Target, a plasmid stabilization system protein from Cytophagales: MTVELTDLAEESLREIHCRFSKNKAQEVIDKILDRAATLSTLANRGRIVEELRNLNQGHRFILEGDYKIIYLQEEETVYVTDIFNMNQHPENIRKRYLSR

Starting binder, a 122-residue nanobody (VHH): QVQLQESGGGLVQPGGSLRLSCAASGFLFSIYPMSWVRQAPGEGREWVSRISGSGSSTYYADSVKGRFTIARDNVKNTLYLLMDSLKSDDTAVYYCARGRALSPKLLELDYWGQGTQVTVSS

The two are predicted to dock like this:
Amino acid sequence: MTVELTDLAEESLREIHCRFSKNKAQEVIDKILDRAATLSTLANRGRIVEELRNLNQGHRFILEGDYKIIYLQEEETVYVTDIFNMNQHPENIRKRYLSR
Amino acid sequence: QVQLQESGGGLVQPGGSLRLSCAASGFLFSIYPMSWVRQAPGEGREWVSRISGSGSSTYYADSVKGRFTIARDNVKNTLYLLMDSLKSDDTAVYYCARGRALSPKLLELDYWGQGTQVTVSS
């Protein structure tokens, strides 16, 4: 399976890139991307994103550090749809998907 | 919008050197692997080199190993190809291309520049 980033996920990485020093930001981003790459073979093992269950689209997540890597599989492609900092209130997940 | 713009091509004698640049905009440059691909007249495209998003991993086609160096500057959003010991066989249009950030396939390239001509002639 192919793994792709959506615009929202890239925006989240841009926020991480700006939040930390250059070296720390790259370290955090590299770990997130390495973890997300495992979705090419392990996408069915993520847990359901409860905050998005009412959309009935089947969003799942896996964890890396302080982040949920939120994704949705469609056919042979896994879309990473968000990278959510768990230090925020969980309701912000819904807001990010509704504001799209 | 994703934009890639190559520069630095030109006419050079055998044994000479050139540095190609590729200016990138419209995306977070540091998370995408980048490649150089070349196309000689009347031939298909040939992959030349690839660099990871961080710059920590580099890969080269056997035909250019030891002569070419790929580099990137993630502050200036610029990709480079340093070409030394140039041969006539290196004559081609050189393209900058973006790889997919999470693809297991090293050569999946989704956006391409316009290309810059390199001509190695005595």
């Amino acid at each position: 399976m192919t793994v792709e980033l959506t615009d929202l996920a890239e925006e989240s990485l841009r926020e991480i890139h700006c939040r930390f020093s250059k070296n720390k930001a790259q370290e955090v981003i590299d770990k997130i991307l390495d973890r997300a790459a495992t979705l090419s073979t392990l996408a069915n093992r993520g847990r359901i994103v409860e905050e998005l269950r009412n959309l009935n689209q089947g969003h799942r997540f896996i964890l890396e550090g302080d982040y949920k890597i939120i994704y949705l599989q469609e056919e042979e492609t896994v879309y990473v749809t968000d990278i959510f900092n768990m230090n925020q209130h969980p309701e912000n997940i819904r807001k990010r998907y509704l504001s799209r | 919008q994703v934009q890639l713009q190559e520069s630095g091509g030109g006419l050079v004698q055998p044994g000479g050197s050139l540095r190609l640049s590729c200016a990138a905009s419209g995306f977070l440059f540091s998370i995408y692997p980048m490649s150089w691909v070349r196309q000689a007249p009347g031939e298909g495209r040939e992959w030349v080199s690839r660099i990871s998003g961080s710059g920590s991993s580099t890969y080269y086609a056997d035909s250019v190993k030891g002569r070419f160096t790929i580099a990137r500057d993630n502050v200036k959003n610029t990709l480079y190809l340093l070409m030394d010991s140039l041969k006539s066989d290196d004559t081609a249009v050189y393209y900058c291309a973006r790889g997919r950030a999470l693809s297991p396939k090293l050569l999946e390239l989704d956006y391409w520049g316009q290309g810059t001509q390199v001509t190695v002639s005595s």

The site combined a target strand, T2 to L5, with helical residues between E10 and A37. It offered hydrophobic side chains, including V3, L5, L13, I29 and L33, among polar ones such as E4, E10, R14, H17, Q26 and D30. Numbering is sequential along each chain and follows no antibody scheme.

All structures and outcomes here were computed, with no binding experiment behind them. The starting nanobody, which had no reliable predicted pose, served as the initial best design so far.

## Step 1: I31->L + L102->K

Compared with the start, I31->L + L102->K was predicted to reduce affinity and was dropped. It reshaped a hydrophobic side chain in CDR1 and put a charge in CDR3. Neither design could be placed reliably on the target, so contacts could not explain the loss.

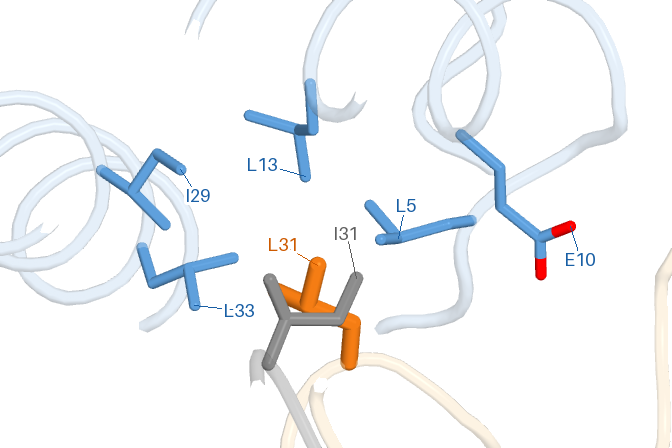
Binder change I31->L near target E10, L13 and L33, with the old side chain gray, the new one orange and target residues blue. These views use one predicted model apiece and draw its polar contacts as dashes; the discussion ignores those that don't recur across predictions.

## Step 2: L28->F + S30->I

L28->F + S30->I was a large predicted improvement and became the best design so far. A defined pose emerged, with both CDR1 residues against the target's helices. Binder F28 lay against target E10, L13, R14, H17 and I29, while binder I30 met target H17 and Q26. A flat aromatic ring can cover both leucine and the carbon stems of charged residues, which may explain its fit here. The two changes came together, so neither earned sole credit.

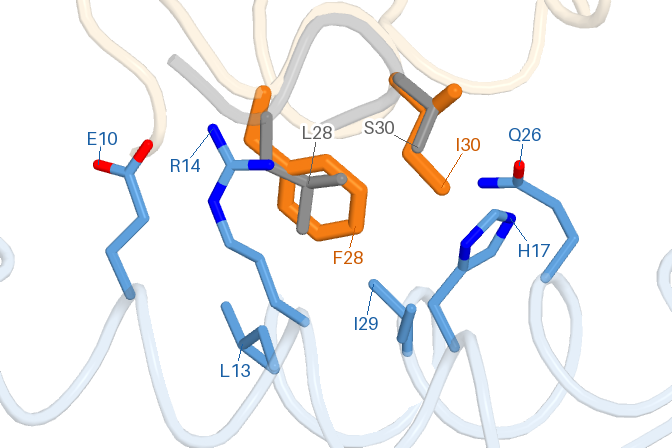
Binder changes L28->F + S30->I with target E10, L13, R14, H17, Q26 and I29.

## Step 3: F28->P + R100->N

With F28->P + R100->N in place, the binder was predicted to fall far short of the best design so far. It gave up the F28 ring and a salt bridge from R100, in CDR3, to target E4, and no dependable pose remained. Proline may also have distorted CDR1, but either change could have done the damage.

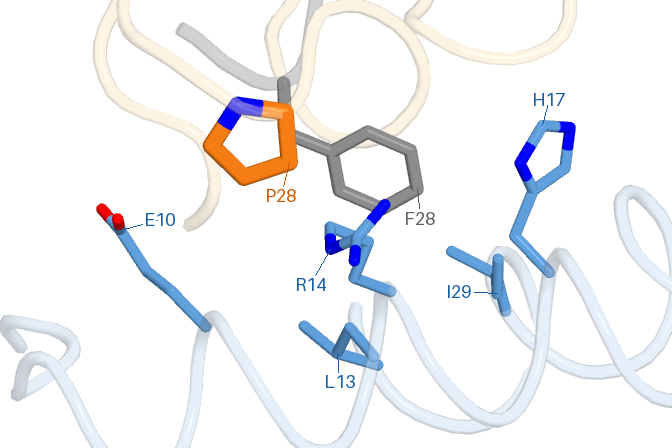
Binder change F28->P with target E10, L13, R14, H17 and I29.

## Step 4: A101->M

Variant A101->M showed a loss in computed affinity. In CDR3, alanine had only grazed target L5, whereas methionine rested on target L5 and L33. However, binder F28 lost target I29, and binder Y32 lost its hydrogen bond to target E10. The long side chain may have won its contacts by displacing CDR1.

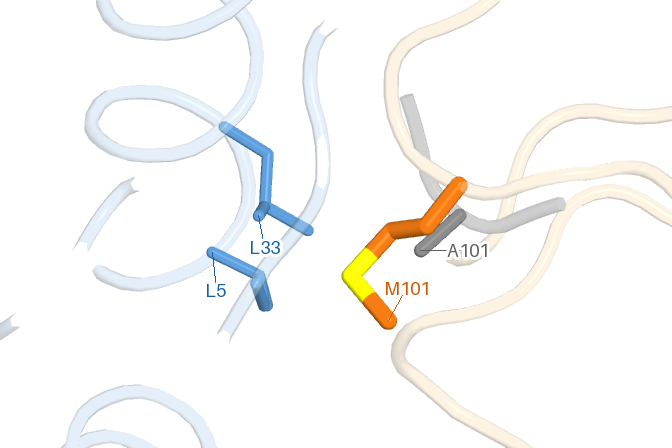
Binder change A101->M with target L5 and L33.

## Step 5: F28->I

F28->I was predicted to make the binder a far looser partner. Isoleucine kept target R14 and H17 but lost the ring's contacts with E10, L13 and I29. Its neighbours suffered too: binder I30 left target H17, and binder I31 left target E10 and L33. Hydrophobicity alone seemed insufficient, and the broad ring probably helped seat the whole loop.

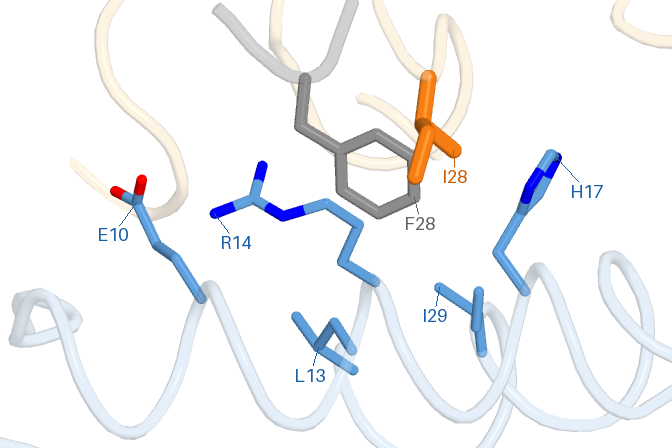
Binder change F28->I with target E10, L13, R14, H17 and I29.

## Step 6: F28->Q

F28->Q was predicted to be highly detrimental to binding. A flexible polar amide replaced the ring that had covered target L13 and its neighbours, and the binder's placement became uncertain. This again suggested a need for a broad nonpolar surface.

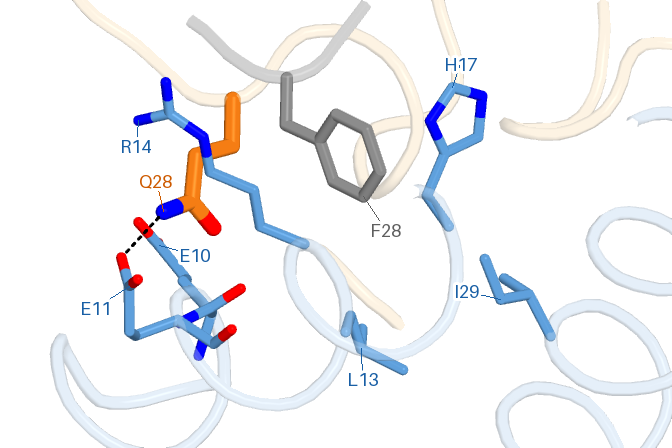
Binder change F28->Q with target E10, L13, R14, H17 and I29.

## Step 7: G53->S + L107->E

G53->S + L107->E was predicted to enhance affinity over the best design so far, and both changes were kept. In CDR2, glycine had made no lasting contact, while serine brushed target Q26, D30 and L33. Binder position 107, in CDR3, had no stable target contact before or after. Serine may have filled a small gap or steadied its loop, but an indirect effect of the glutamate was also possible.

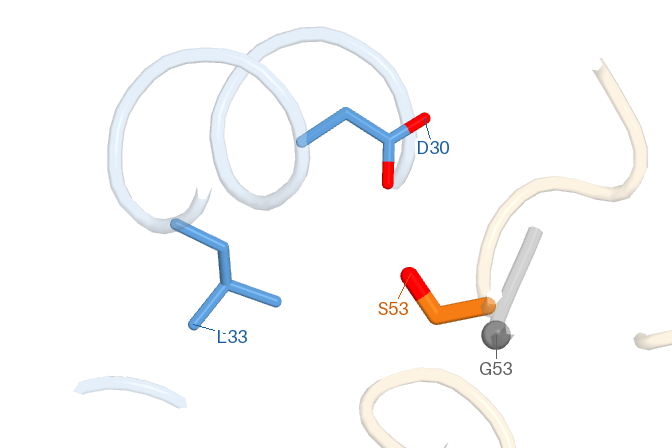
Binder change G53->S with target D30 and L33.

## Step 8: F28->Y + S53->D

F28->Y + S53->D was a large predicted regression, leaving no trustworthy pose. Tyrosine added a hydroxyl to the ring that had lain on target E10, L13, R14 and H17, and aspartate put a negative charge where serine had approached target D30. Burial of the hydroxyl and repulsion between the acids were both plausible causes, but neither was tested alone.

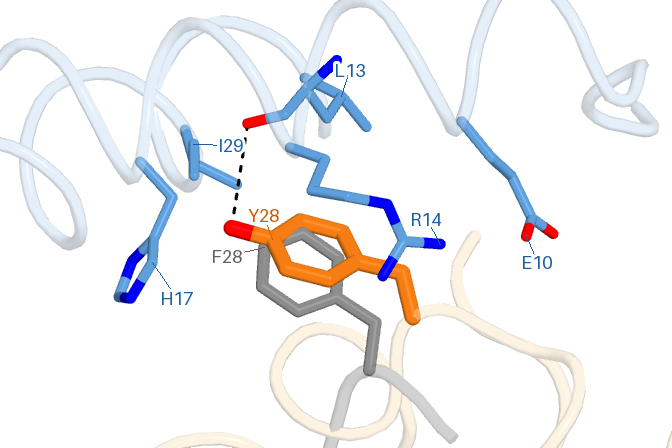
Binder change F28->Y with target E10, L13, R14, H17 and I29.

## Step 9: L102->W

With L102->W, the modelled binder greatly underperformed the best design so far. Tryptophan retained this CDR3 leucine's contacts with target V3, L5, L33 and A36 and also reached V80, but binder I30 lost its packing against target Q26. The bulky ring may have shifted the binder at a cost greater than the added contact was worth.

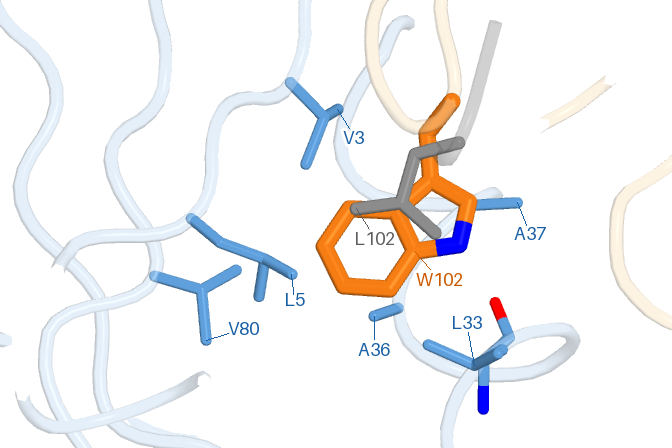
Binder change L102->W with target V3, L5, L33, A36, A37 and V80.

## Step 10: R100->W

Variant R100->W brought a large loss in predicted affinity. In the best design so far, the arginine hydrogen-bonded to the backbone of target V3. Tryptophan instead leaned on target L5 and L33. Hydrophobic contact apparently could not replace a polar link to the strand.

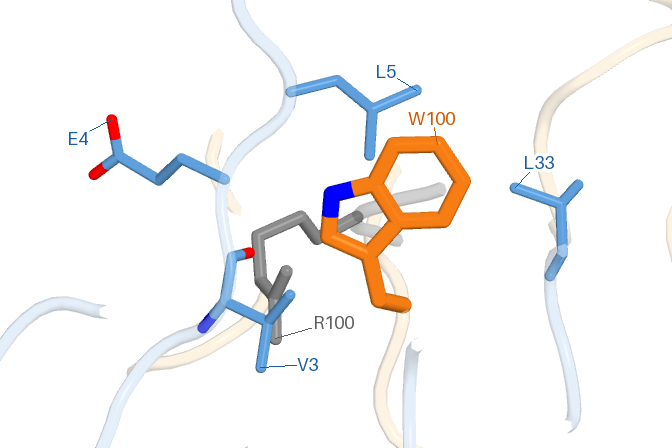
Binder change R100->W, with the old binder laid onto the new pose, beside target V3, E4, L5 and L33.

## Step 11: I30->T + S53->G

I30->T + S53->G made the binder a looser partner in the prediction. Binder I30 had pressed against target H17 and Q26, with a backbone hydrogen bond to the latter, while threonine held no lasting contact. Glycine gave up serine's light contacts. Binder F28 gained a backbone hydrogen bond to target E10, but binder I31 lost its packing there, and framework N74 lost its hydrogen bond to target Q26. Weaker support around Q26 was a likely cause, and either change could have contributed.

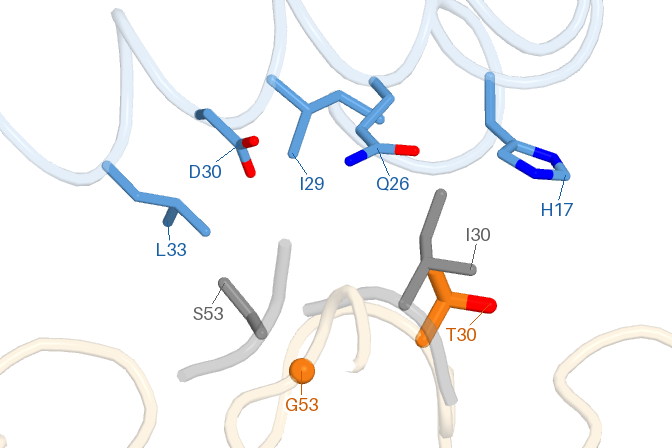
Binder changes I30->T + S53->G with target H17, Q26, I29, D30 and L33.

## Step 12: I30->H + R100->F

I30->H + R100->F was predicted to harm binding severely, and no clear pose was found. Histidine put a polar ring where isoleucine had met target H17 and Q26, while phenylalanine's side chain could not supply arginine's hydrogen bond to target V3. Their effects could not be separated.

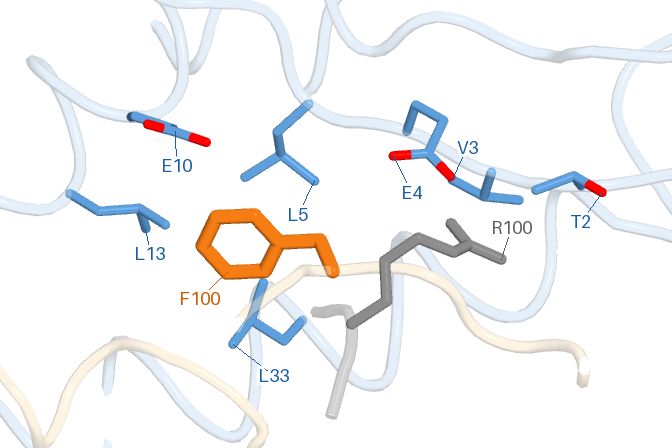
Binder change R100->F with target T2, V3, E4, L5 and L33.

## Step 13: S53->V

Against the best design so far, S53->V was predicted to reduce affinity. Valine settled on target L33, and binder A101 gained packing on target L5, but serine's glancing contacts with target Q26 and D30 disappeared. This partly polar spot may have suited a small hydroxyl better than a branched hydrocarbon.

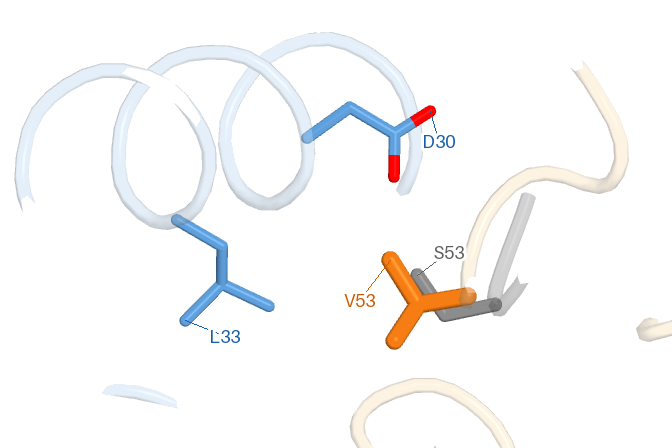
Binder change S53->V with target D30 and L33.

## Step 14: Y32->N

Y32->N was a regression in computed binding. The CDR1 tyrosine had hydrogen-bonded to target E10, whereas asparagine, probably too short to reach, made no persistent contact. Binder I31 also lost target L13, and a new contact between binder S54 and target D30 apparently did not compensate.

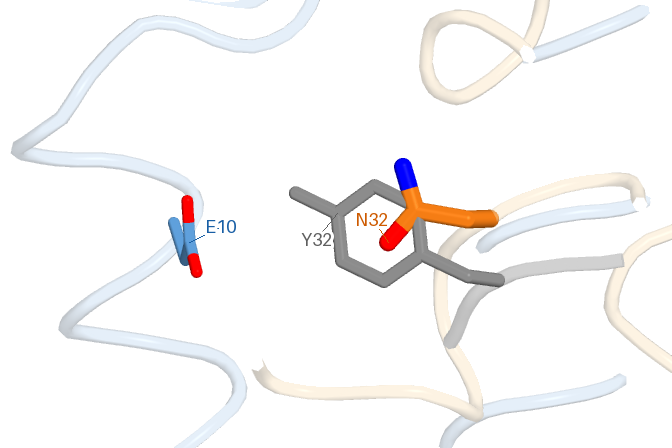
Binder change Y32->N with target E10.

## Step 15: I31->V

With I31->V in place, the binder was expected to bind less well than the best design so far. Isoleucine had spanned target E10, L13 and L33, while valine, one carbon smaller, reached only L33. Packing on target L5 also passed from binder L102 to A101. The extra carbon seemed to help bridge the helices.

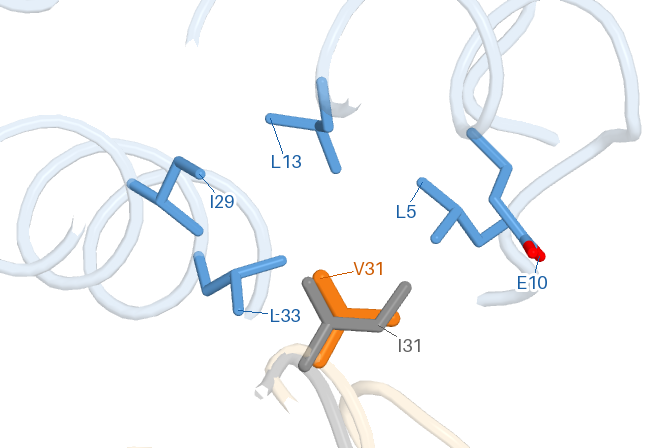
Binder change I31->V with target L5, E10, L13, I29 and L33.

## Step 16: A101->V

Variant A101->V gave a gain in predicted affinity and became the best design so far. Alanine had only skimmed target V3 and L5, whereas valine packed against L5. Unlike methionine in step 4, this compact side chain apparently filled the space without disturbing CDR1.

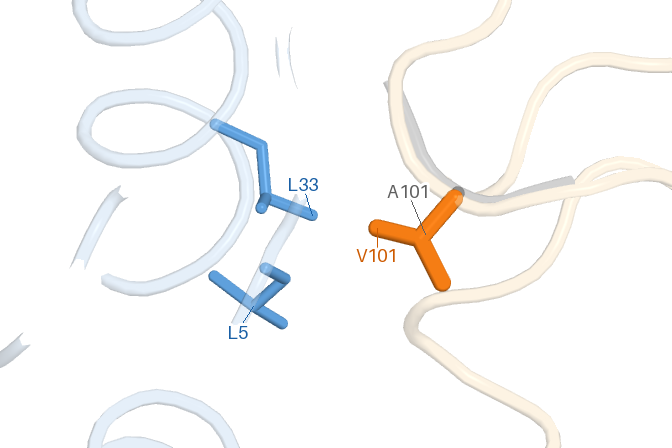
Binder change A101->V with target L5 and L33.

## Step 17: I31->V

I31->V, now in the binder carrying V101, was predicted to give a far looser partner. Valine again kept target L33 and lost E10 and L13. Binder R100 also traded its hydrogen bond to the target V3 backbone for packing and a salt bridge with target E4. The penalty exceeded that in step 15, suggesting that the cost of a change depended on the surrounding sequence.

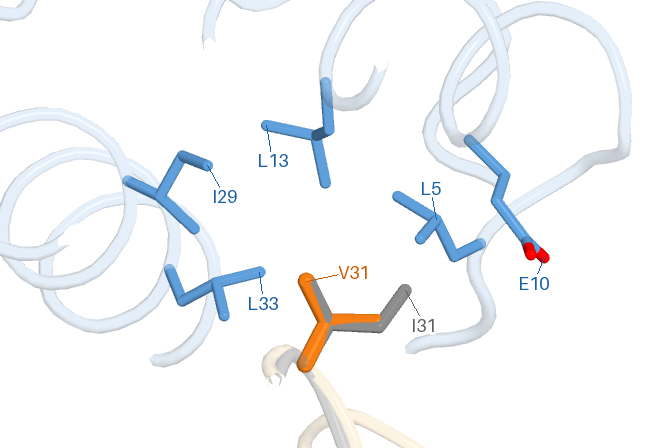
Binder change I31->V with target L5, E10, L13, I29 and L33.

## The resulting design and the target's preferences

The best design overall came from step 16 and carried L28->F + S30->I + G53->S + A101->V + L107->E. It was predicted to bind far better than the start, with moderate confidence in the modelled interface.

Final sequence: QVQLQESGGGLVQPGGSLRLSCAASGFFFIIYPMSWVRQAPGEGREWVSRISSSGSSTYYADSVKGRFTIARDNVKNTLYLLMDSLKSDDTAVYYCARGRVLSPKLEELDYWGQGTQVTVSS

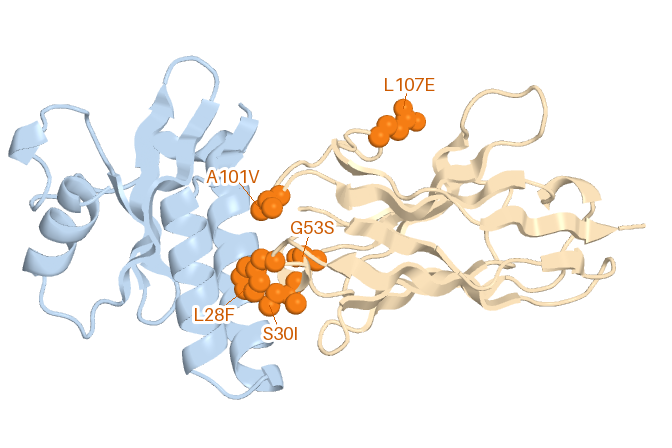
The whole final complex, with the target pale blue, the binder pale orange and side chains that differ from the start as orange spheres.

On the target's helices, the predictions favored a largely hydrophobic CDR1. It needed a phenylalanine ring at 28 over target E10, L13, R14 and H17, an isoleucine at 31 spanning target E10, L13 and L33, and a tyrosine at 32 to hydrogen-bond with target E10. Binder I30 suited target H17 and Q26, though it was never varied alone. Nearby, a small polar serine was preferred at binder position 53, while binder S54 met target D30 and framework N74 hydrogen-bonded to target Q26.

In CDR3, the predictions favored arginine at 100 for its link to the target V3 backbone, compact valine at 101 against target L5, and leucine at 102 against target V3, L33, A36 and A37. Binder E107 had no demonstrated role of its own. The changes to avoid were removing the ring at 28, shortening 31 or 32, putting valine at 53, and placing larger hydrophobic groups at 100 to 102, which lowered predicted affinity even when they added contacts.